# Side-chain substitutions in a minibinder against a HIT family protein

The site on this HIT family protein, from a Candidatus Heimdallarchaeota archaeon, posed a mixed chemical problem. Leucine, isoleucine and proline side chains lay among charged residues and loops with polar backbone groups. A binder had to cover nonpolar surface while paying for any polar atoms it cut off from water.

Target sequence: MTEDCLFCKIISKEIPSYILYEDDEILVFLDINPITKGHALFIPKKHIANLCELKEEEIGFMKKLPAIARKLKEVTGATGMNLIQNNGKDAGQVIFHIHFHLMPRHPNDGLTMLPPRTALDKVGAEDLINKFAQ

Starting binder, 81 residues: SSNVARKLNEGFDRGMSYKEFAAIVKEELEAAKTPGARLRVLRTIRRVIKARELANEGVIYILNFFARSERERAIVRSIPQ

Folding the sequences together gives this model.
């Protein structure tokens, strides 16, 4: 068996999936290890590793993202929706084909996405602003 | 059944595709008429994959795709990658 991108193999139908939507540019399918009921993955058919590798001329596929999120929220009865996209191993990216997690949320569903917060270091903030401008 | 190990070994020896692997897994799990039989099929698949060191993202994904119960998913999670 050949070893390359899992999501490319799902796009080509070599590996099965539960497809919610498909067109020439994107595939939307259910995560088979969902965090919430209806957890879906939105991906471009073009193989792009993550957001940091995405070029300006390659962003057109994202135009469908709002409508897909609204439809998923509607059909699941969700009152909220998380959109999560991870870049790099240290941010939890395992498959290096850009994908957007759409996670339907309901009141009191027992899931929290907020780690503890700290106070802004104002000296460090000014340093960061100066570096970012360069 | 004991047949799944033979099918998998023969397929892996000839370089079967992910599509072929998925078909074998689907057929063997559908033929398993009880939860216990399904668990036995998955344990056999795990043994073959482990012995051949063939675990990868595609193999694990396919097994999870066909798994039904938490006990079945636990077997898949136990496959070293």
């Amino acid at each position: 068996m050949t070893e390359d991108c899992l999501f490319c193999k799902i796009i080509s139908k070599e590996i099965p999936s539960y497809i919610l939507y498909e067109d020439d540019e994107i595939l939307v399918f259910l995560d088979i290890n969902p965090i919430t009921k209806g957890h879906a993955l939105f991906i471009p058919k073009k193989h792009i590793a993550n957001l940091c590798e995405l070029k300006e001329e390659e962003i057109g596929f994202m135009k469908k993202l709002p409508a897909i999120a609204r439809k998923l929220k509607e059909v699941t009865g969700a009152t909220g929706m998380n959109l999560i996209q991870n870049n790099g191993k240290d941010a939890g990216q395992v498959i290096f084909h850009i994908h957007f997690h759409l996670m339907p949320r309901h009141p009191n569903d027992g899931l929290t996405m907020l780690p503890p917060r700290t106070a802004l270091d104002k000296v460090g903030a000014e340093d960061l602003i100066n570096k970012f401008a360069q | 059944s004991s047949n799944v190990a033979r099918k998998l070994n023969e397929g892996f020896d000839r370089g079967m595709s992910y599509k072929e692997f998925a078909a074998i897994v689907k057929e063997e799990l559908e033929a398993a008429k009880t939860p216990g039989a399904r668990l036995r099929v998955l344990r056999t698949i795990r043994r073959v994959i482990k012995a051949r060191e063939l675990a990868n993202e595609g193999v694990i994904y396919i097994l999870n795709f066909f798994a039904r119960s938490e006990r079945e998913r636990a077997i898949v999670r136990s496959i070293p990658q």

All structures and outcomes were computed, not measured, with each effect judged by comparing scores for predicted interfaces.

At the start, Y18 on the binder's second helix lay against target K9, E14 and I15. On its fourth helix, Y61 met target L6, I10, I15 and I32, while I62 touched target I15 and N64 touched target I32. Binder F65 covered target P16, S17, Y18 and I32. Both chains had a tyrosine numbered 18, and every substitution below refers to the binder.

1. The first mutant, K19N, shortened a second-helix lysine that only grazed target E14. It scored far below the starting design, which was retained. The asparagine rested against target E14, and binder Y61 gained a hydrogen bond to the backbone of target P16. These added contacts did not explain the predicted loss.

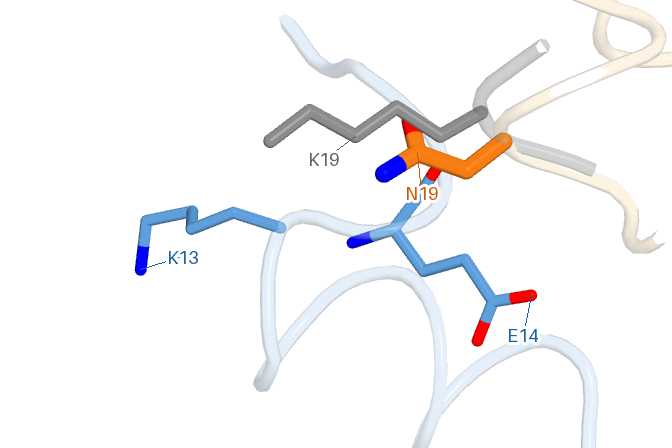
K19N is shown near target K13 and E14, with the old side chain gray, the new one orange and target residues blue. In every panel, a dashed line is a polar contact in that particular model; a bond that most other predictions lack is treated as absent in the text.

2. N56P placed proline in a binder loop, where the asparagine had no persistent contact with the target. The modelled interface was essentially unchanged, and the substitution was set aside. Proline found no lasting partner either, suggesting that the interface depended little on this side chain.

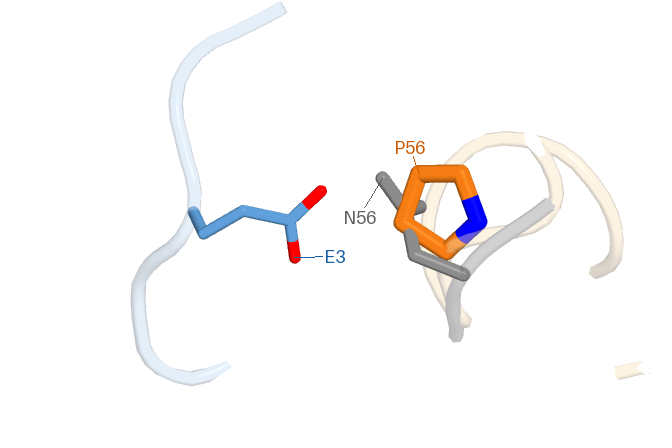
N56P is shown with target E3.

3. S17V and Y18R altered adjacent binder residues: a loop serine that brushed target E14, and the tyrosine lying against target K9, E14 and I15. The calculation strongly disfavored the pair, so the starting design stood. The mutant could not be placed reliably on the target, leaving no new contacts to interpret. Exchanging a ring for a positive charge near target K9 may have been costly, but neither substitution was tested alone.

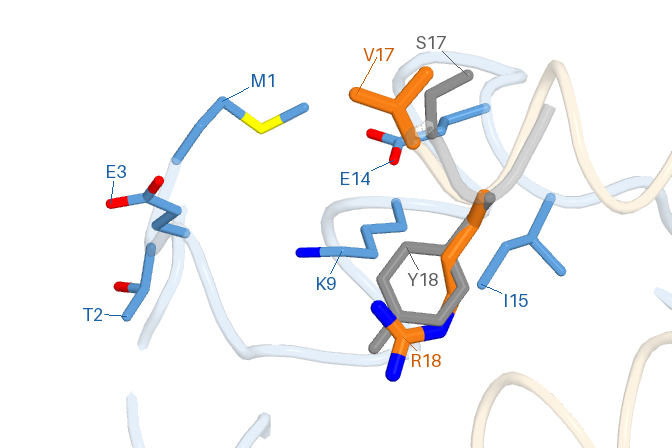
S17V and Y18R are shown with target residues including K9, E14 and I15.

4. N64L replaced a polar fourth-helix side chain that rested on target I32. The result was a predicted gain, and this mutant became the best design so far. Leucine kept that contact, while binder R77 gained a hydrogen bond to target N33. A hydrocarbon probably suited the isoleucine surface better than an amide, which loses hydrogen bonds to water when buried against a nonpolar neighbor.

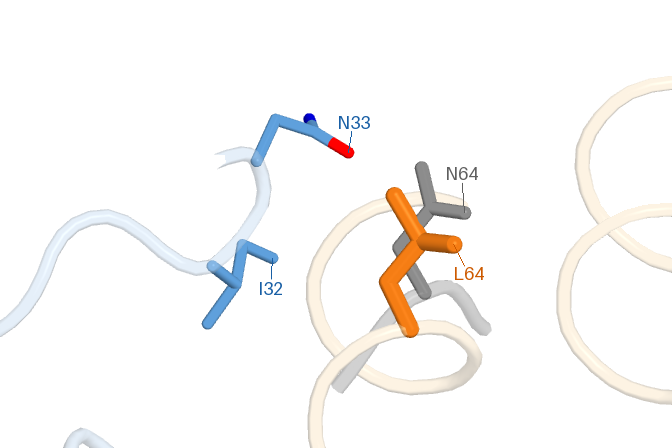
N64L is shown beside target I32 and N33.

5. With L64 in place, Y18W enlarged the binder ring that contacted target K9, E14 and I15. The modelled interface deteriorated sharply, and tyrosine stayed. Tryptophan touched target M1, K9 and I15 but left E14. A backbone hydrogen bond between binder K19 and target E14 disappeared, as did one from the backbone of binder F65 to target Y18. Binder E57 gained contacts with target V94 and I95, and binder Y61 bonded to the target P16 backbone. Such scattered changes suggested that the larger ring shifted how the binder sat.

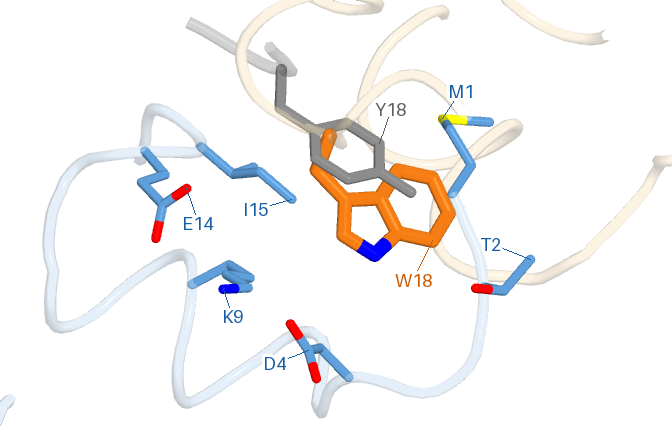
Y18W is shown with target residues including M1, K9, E14 and I15.

6. F65Q put an amide in place of the fourth-helix ring that covered target P16, S17 and Y18, at a position whose backbone also hydrogen-bonded to that tyrosine. This brought a large predicted loss and was not kept. No dependable bound arrangement emerged. Aromatic rings pack well against proline and tyrosine, and flexible, polar glutamine probably could not supply an equivalent surface.

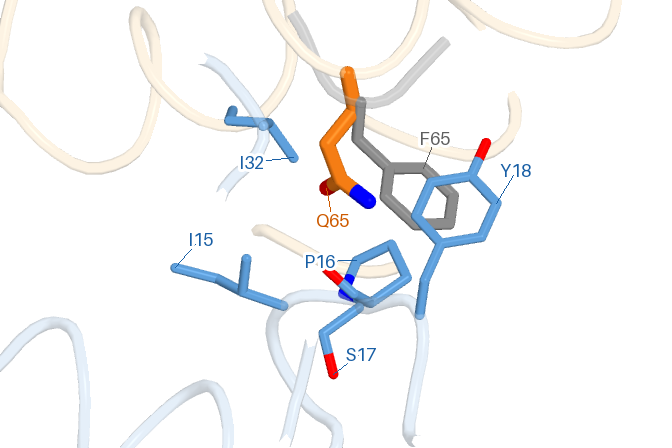
F65Q is shown with target I15, P16, S17, Y18 and I32.

7. G58N added a side chain to the fourth helix where glycine had only glancing contact with target L6 and I15. The mutant scored above the best design so far, and N58 was carried forward with L64. Asparagine settled against both target residues and hydrogen-bonded to the backbone of target D4 and L6. Binder E57 gained contact with target I95, although binder F65 lost its backbone bond to target Y18. The small amide probably helped by filling space while pairing with exposed backbone groups.

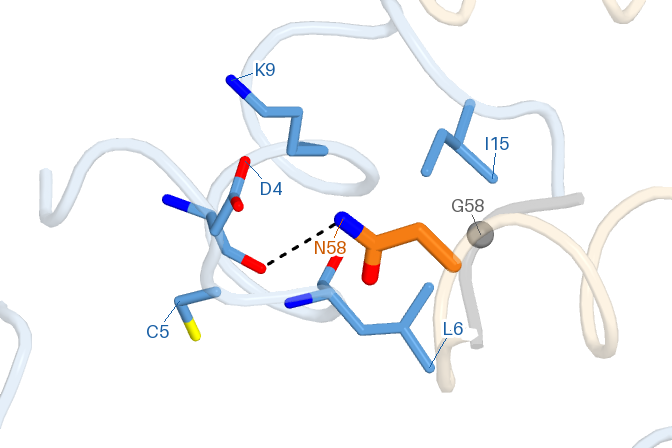
G58N is shown with target D4, C5, L6, K9 and I15.

8. N58Y and Y61M replaced both that backbone-bonding asparagine and the tyrosine lying on target L6, I10, I15 and I32. Together they were expected to hurt considerably, and neither was retained. Binder Y58 touched target L6, K9 and I15 without the hydrogen bonds, while M61 reached only target L6 and I32. Binder Y18 lost its backbone bond to target E14 and its contact with target I15, and binder K19 parted from target E14, though the bond from binder F65 to target Y18 returned. Lost bonds and reduced packing were both plausible causes, but their shares could not be separated.

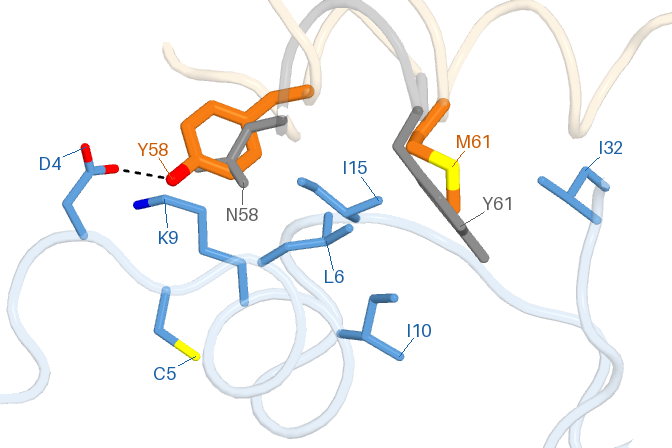
N58Y and Y61M are shown with target residues including D4, L6, K9, I10, I15 and I32.

9. N58Q lengthened by one carbon the amide side chain that bonded to the backbone of target D4 and L6. The calculation disfavored it, so asparagine remained. Glutamine contacted target L6, K9 and I15 and kept the bond to D4, but lost the one to L6. Because hydrogen bonds depend on distance and angle, the longer chain probably positioned the same chemical group less well.

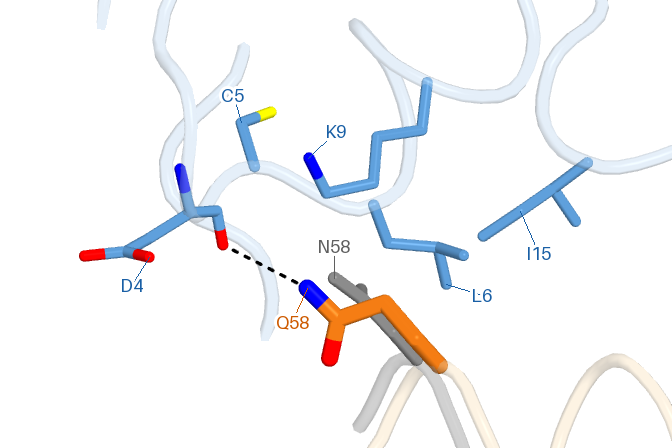
N58Q is shown with target D4, C5, L6, K9 and I15.

10. K19R and E57L changed a lysine resting on target E14 and a fourth-helix glutamate touching target I95. The mutant scored about level with the best design so far and was not adopted. Arginine stayed against target E14 and added a hydrogen bond to the backbone of target K13, while leucine met target V94 instead of I95. Either these differences mattered little or their effects cancelled.

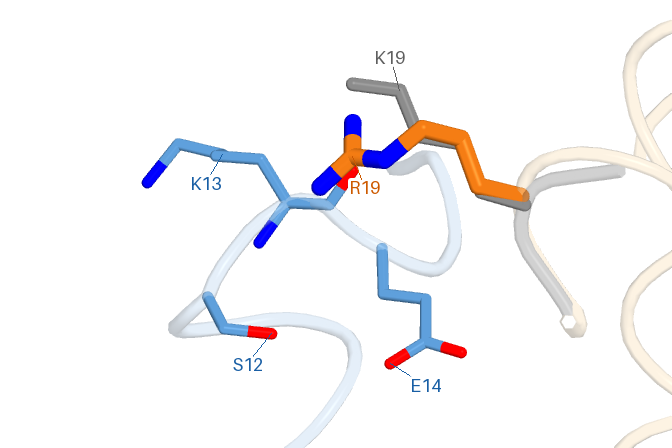
K19R is shown beside target S12, K13 and E14.

11. A22G removed a second-helix methyl group that skimmed target P16, and E57R reversed the charge of the residue on target I95. There was no clear predicted change, and neither was carried forward. Glycine made no stable contact, arginine lay against target L6 and I95, and binder N58 lost its bond to the target L6 backbone. The extra packing may have offset that loss.

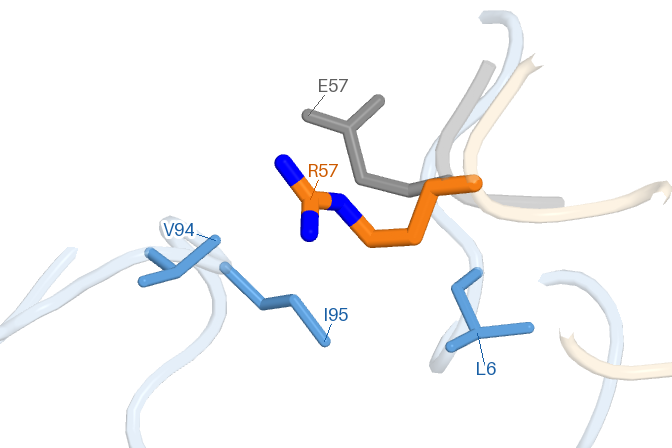
E57R is shown with target L6, V94 and I95.

12. E57D shortened the acidic side chain next to target I95. The calculation was indifferent, and glutamate stayed. Aspartate preserved the same contact. Together with the leucine and arginine mutants, this suggested that binder position 57 had no strict requirement for length or charge.

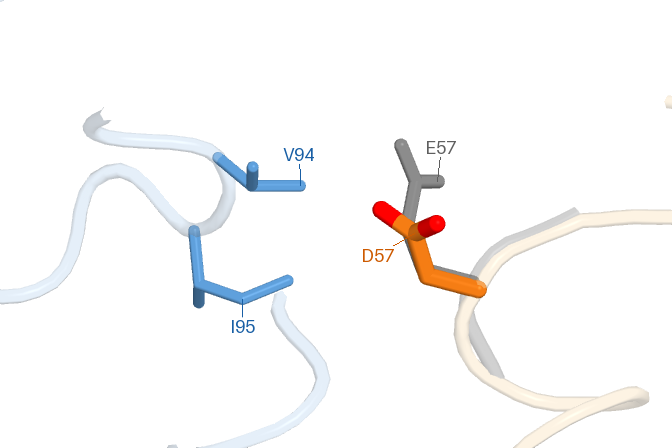
E57D is shown beside target V94 and I95.

13. T44S trimmed a threonine on the binder's third helix that had no regular partner on the target. The modelled interface neither improved nor deteriorated appreciably, so threonine was retained. Serine also made no sustained contact, as expected for a position away from the site.

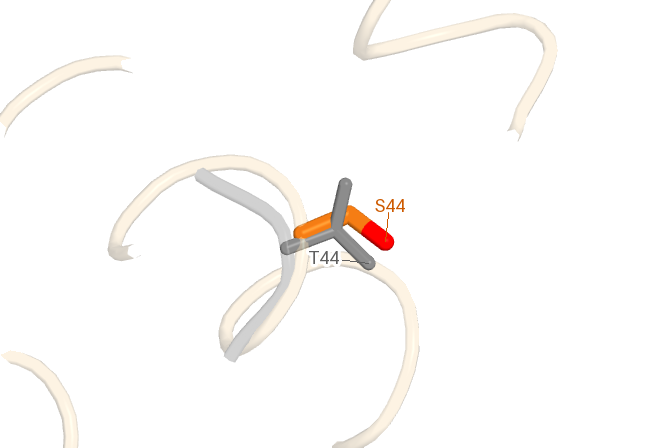
T44S is shown with no target residue close enough to be drawn.

14. L39A shrank a third-helix residue without lasting target contacts, and F65H replaced the ring on target P16, S17, Y18 and I32. The mutant scored far below the best design so far and was dropped. Histidine kept the contacts with target P16, S17 and Y18, and its backbone bonded to that tyrosine, but it no longer reached target I32. Binder N58 also lost its bond to the target L6 backbone. A cost from the smaller, more polar ring would agree with F65Q, although L39A might have disturbed the binder's own packing.

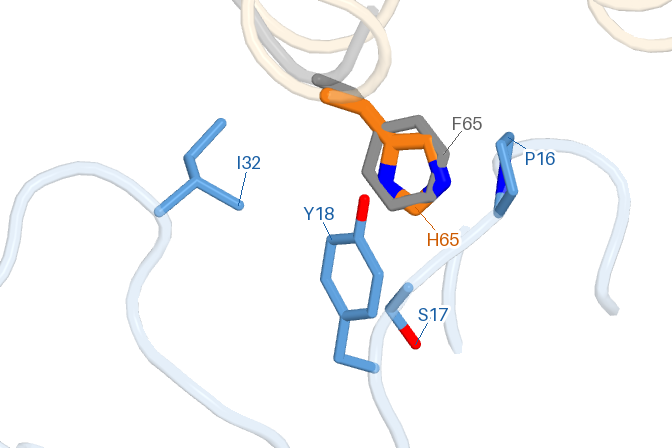
F65H is shown with target P16, S17, Y18 and I32.

15. Y61W enlarged the ring on target L6, I10, I15 and I32, while L64M replaced a leucine that by then only brushed target I32 and N33. The modelled interface improved, and both substitutions entered the best design so far. Tryptophan kept the tyrosine's contacts, extended to target F29 and D31, and hydrogen-bonded to the backbone of target P16. Methionine nestled against target I32. The broad indole, with its ring NH, seemed suited to nonpolar surface bordered by backbone, but this mutant alone could not assign the credit.

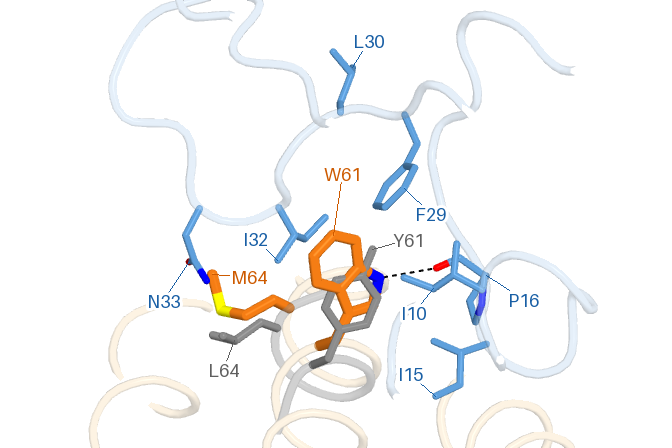
Y61W and L64M are shown with target residues including I10, I15, P16, F29 and I32.

16. W61Y kept M64 but restored tyrosine in place of the tryptophan that reached target F29, D31 and the P16 backbone. The outcome was a predicted loss, and tryptophan stayed. Tyrosine contacted only target L6, I10, I15 and I32, without the backbone bond, and binder E57 lost contact with target V94. This reversal isolated a contribution from tryptophan, probably through its wider packing and hydrogen bond, while leaving the value of methionine over leucine unresolved.

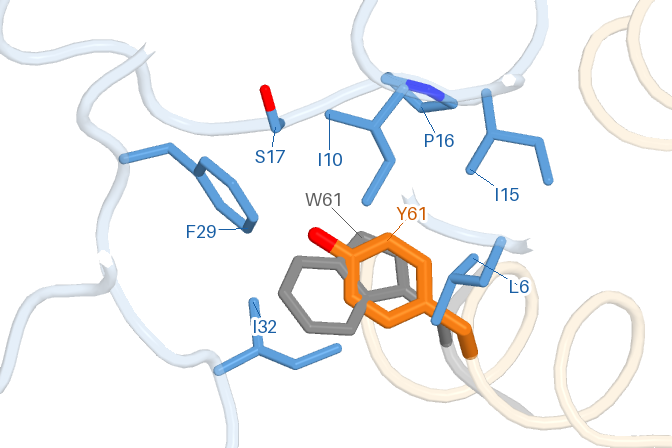
W61Y is shown with target residues including L6, I10, I15, P16, F29 and I32.

The best design overall was mutant 15, which differed from the start by G58N, Y61W and N64M. It scored far above the starting design, and its interface was predicted with confidence.

Final sequence: SSNVARKLNEGFDRGMSYKEFAAIVKEELEAAKTPGARLRVLRTIRRVIKARELANENVIWILMFFARSERERAIVRSIPQ

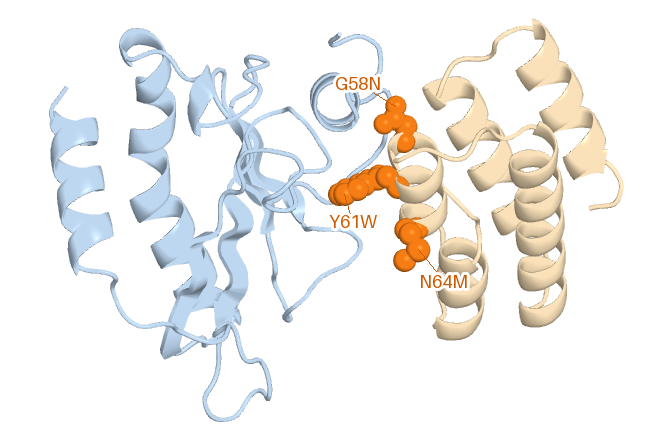
The final complex is shown with the target pale blue, the binder pale orange and side chains that differ from the start as orange spheres.

For this target, the predictions favored an interface carried mainly by the binder's fourth helix, combining nonpolar packing with hydrogen bonds to the target backbone. They favored a short amide, asparagine, at binder position 58 to meet the backbone of target D4 and L6, and tryptophan at 61 to span the hydrophobic patch and bond to target P16. Position 64 did well with leucine or methionine beside target I32, and position 65 with phenylalanine across target P16, S17, Y18 and I32. Binder I62 and F66 added contacts with target I15 and P16, respectively, but were never varied. On the second helix, the calculations favored keeping tyrosine at 18 and a long, basic side chain at 19 near target E14.

The predictions argued against tryptophan at binder position 18, asparagine at 19, and glutamine at 58 or 65. Arginine at 18, tyrosine at 58, methionine at 61 and histidine at 65 were also suspect, although each was tested only alongside another substitution. Positions 44, 56 and 57 tolerated what was tried. Extra bulk or an extra contact did not reliably bring a predicted gain, which seemed to require a side chain whose size and polarity matched its own patch of the target.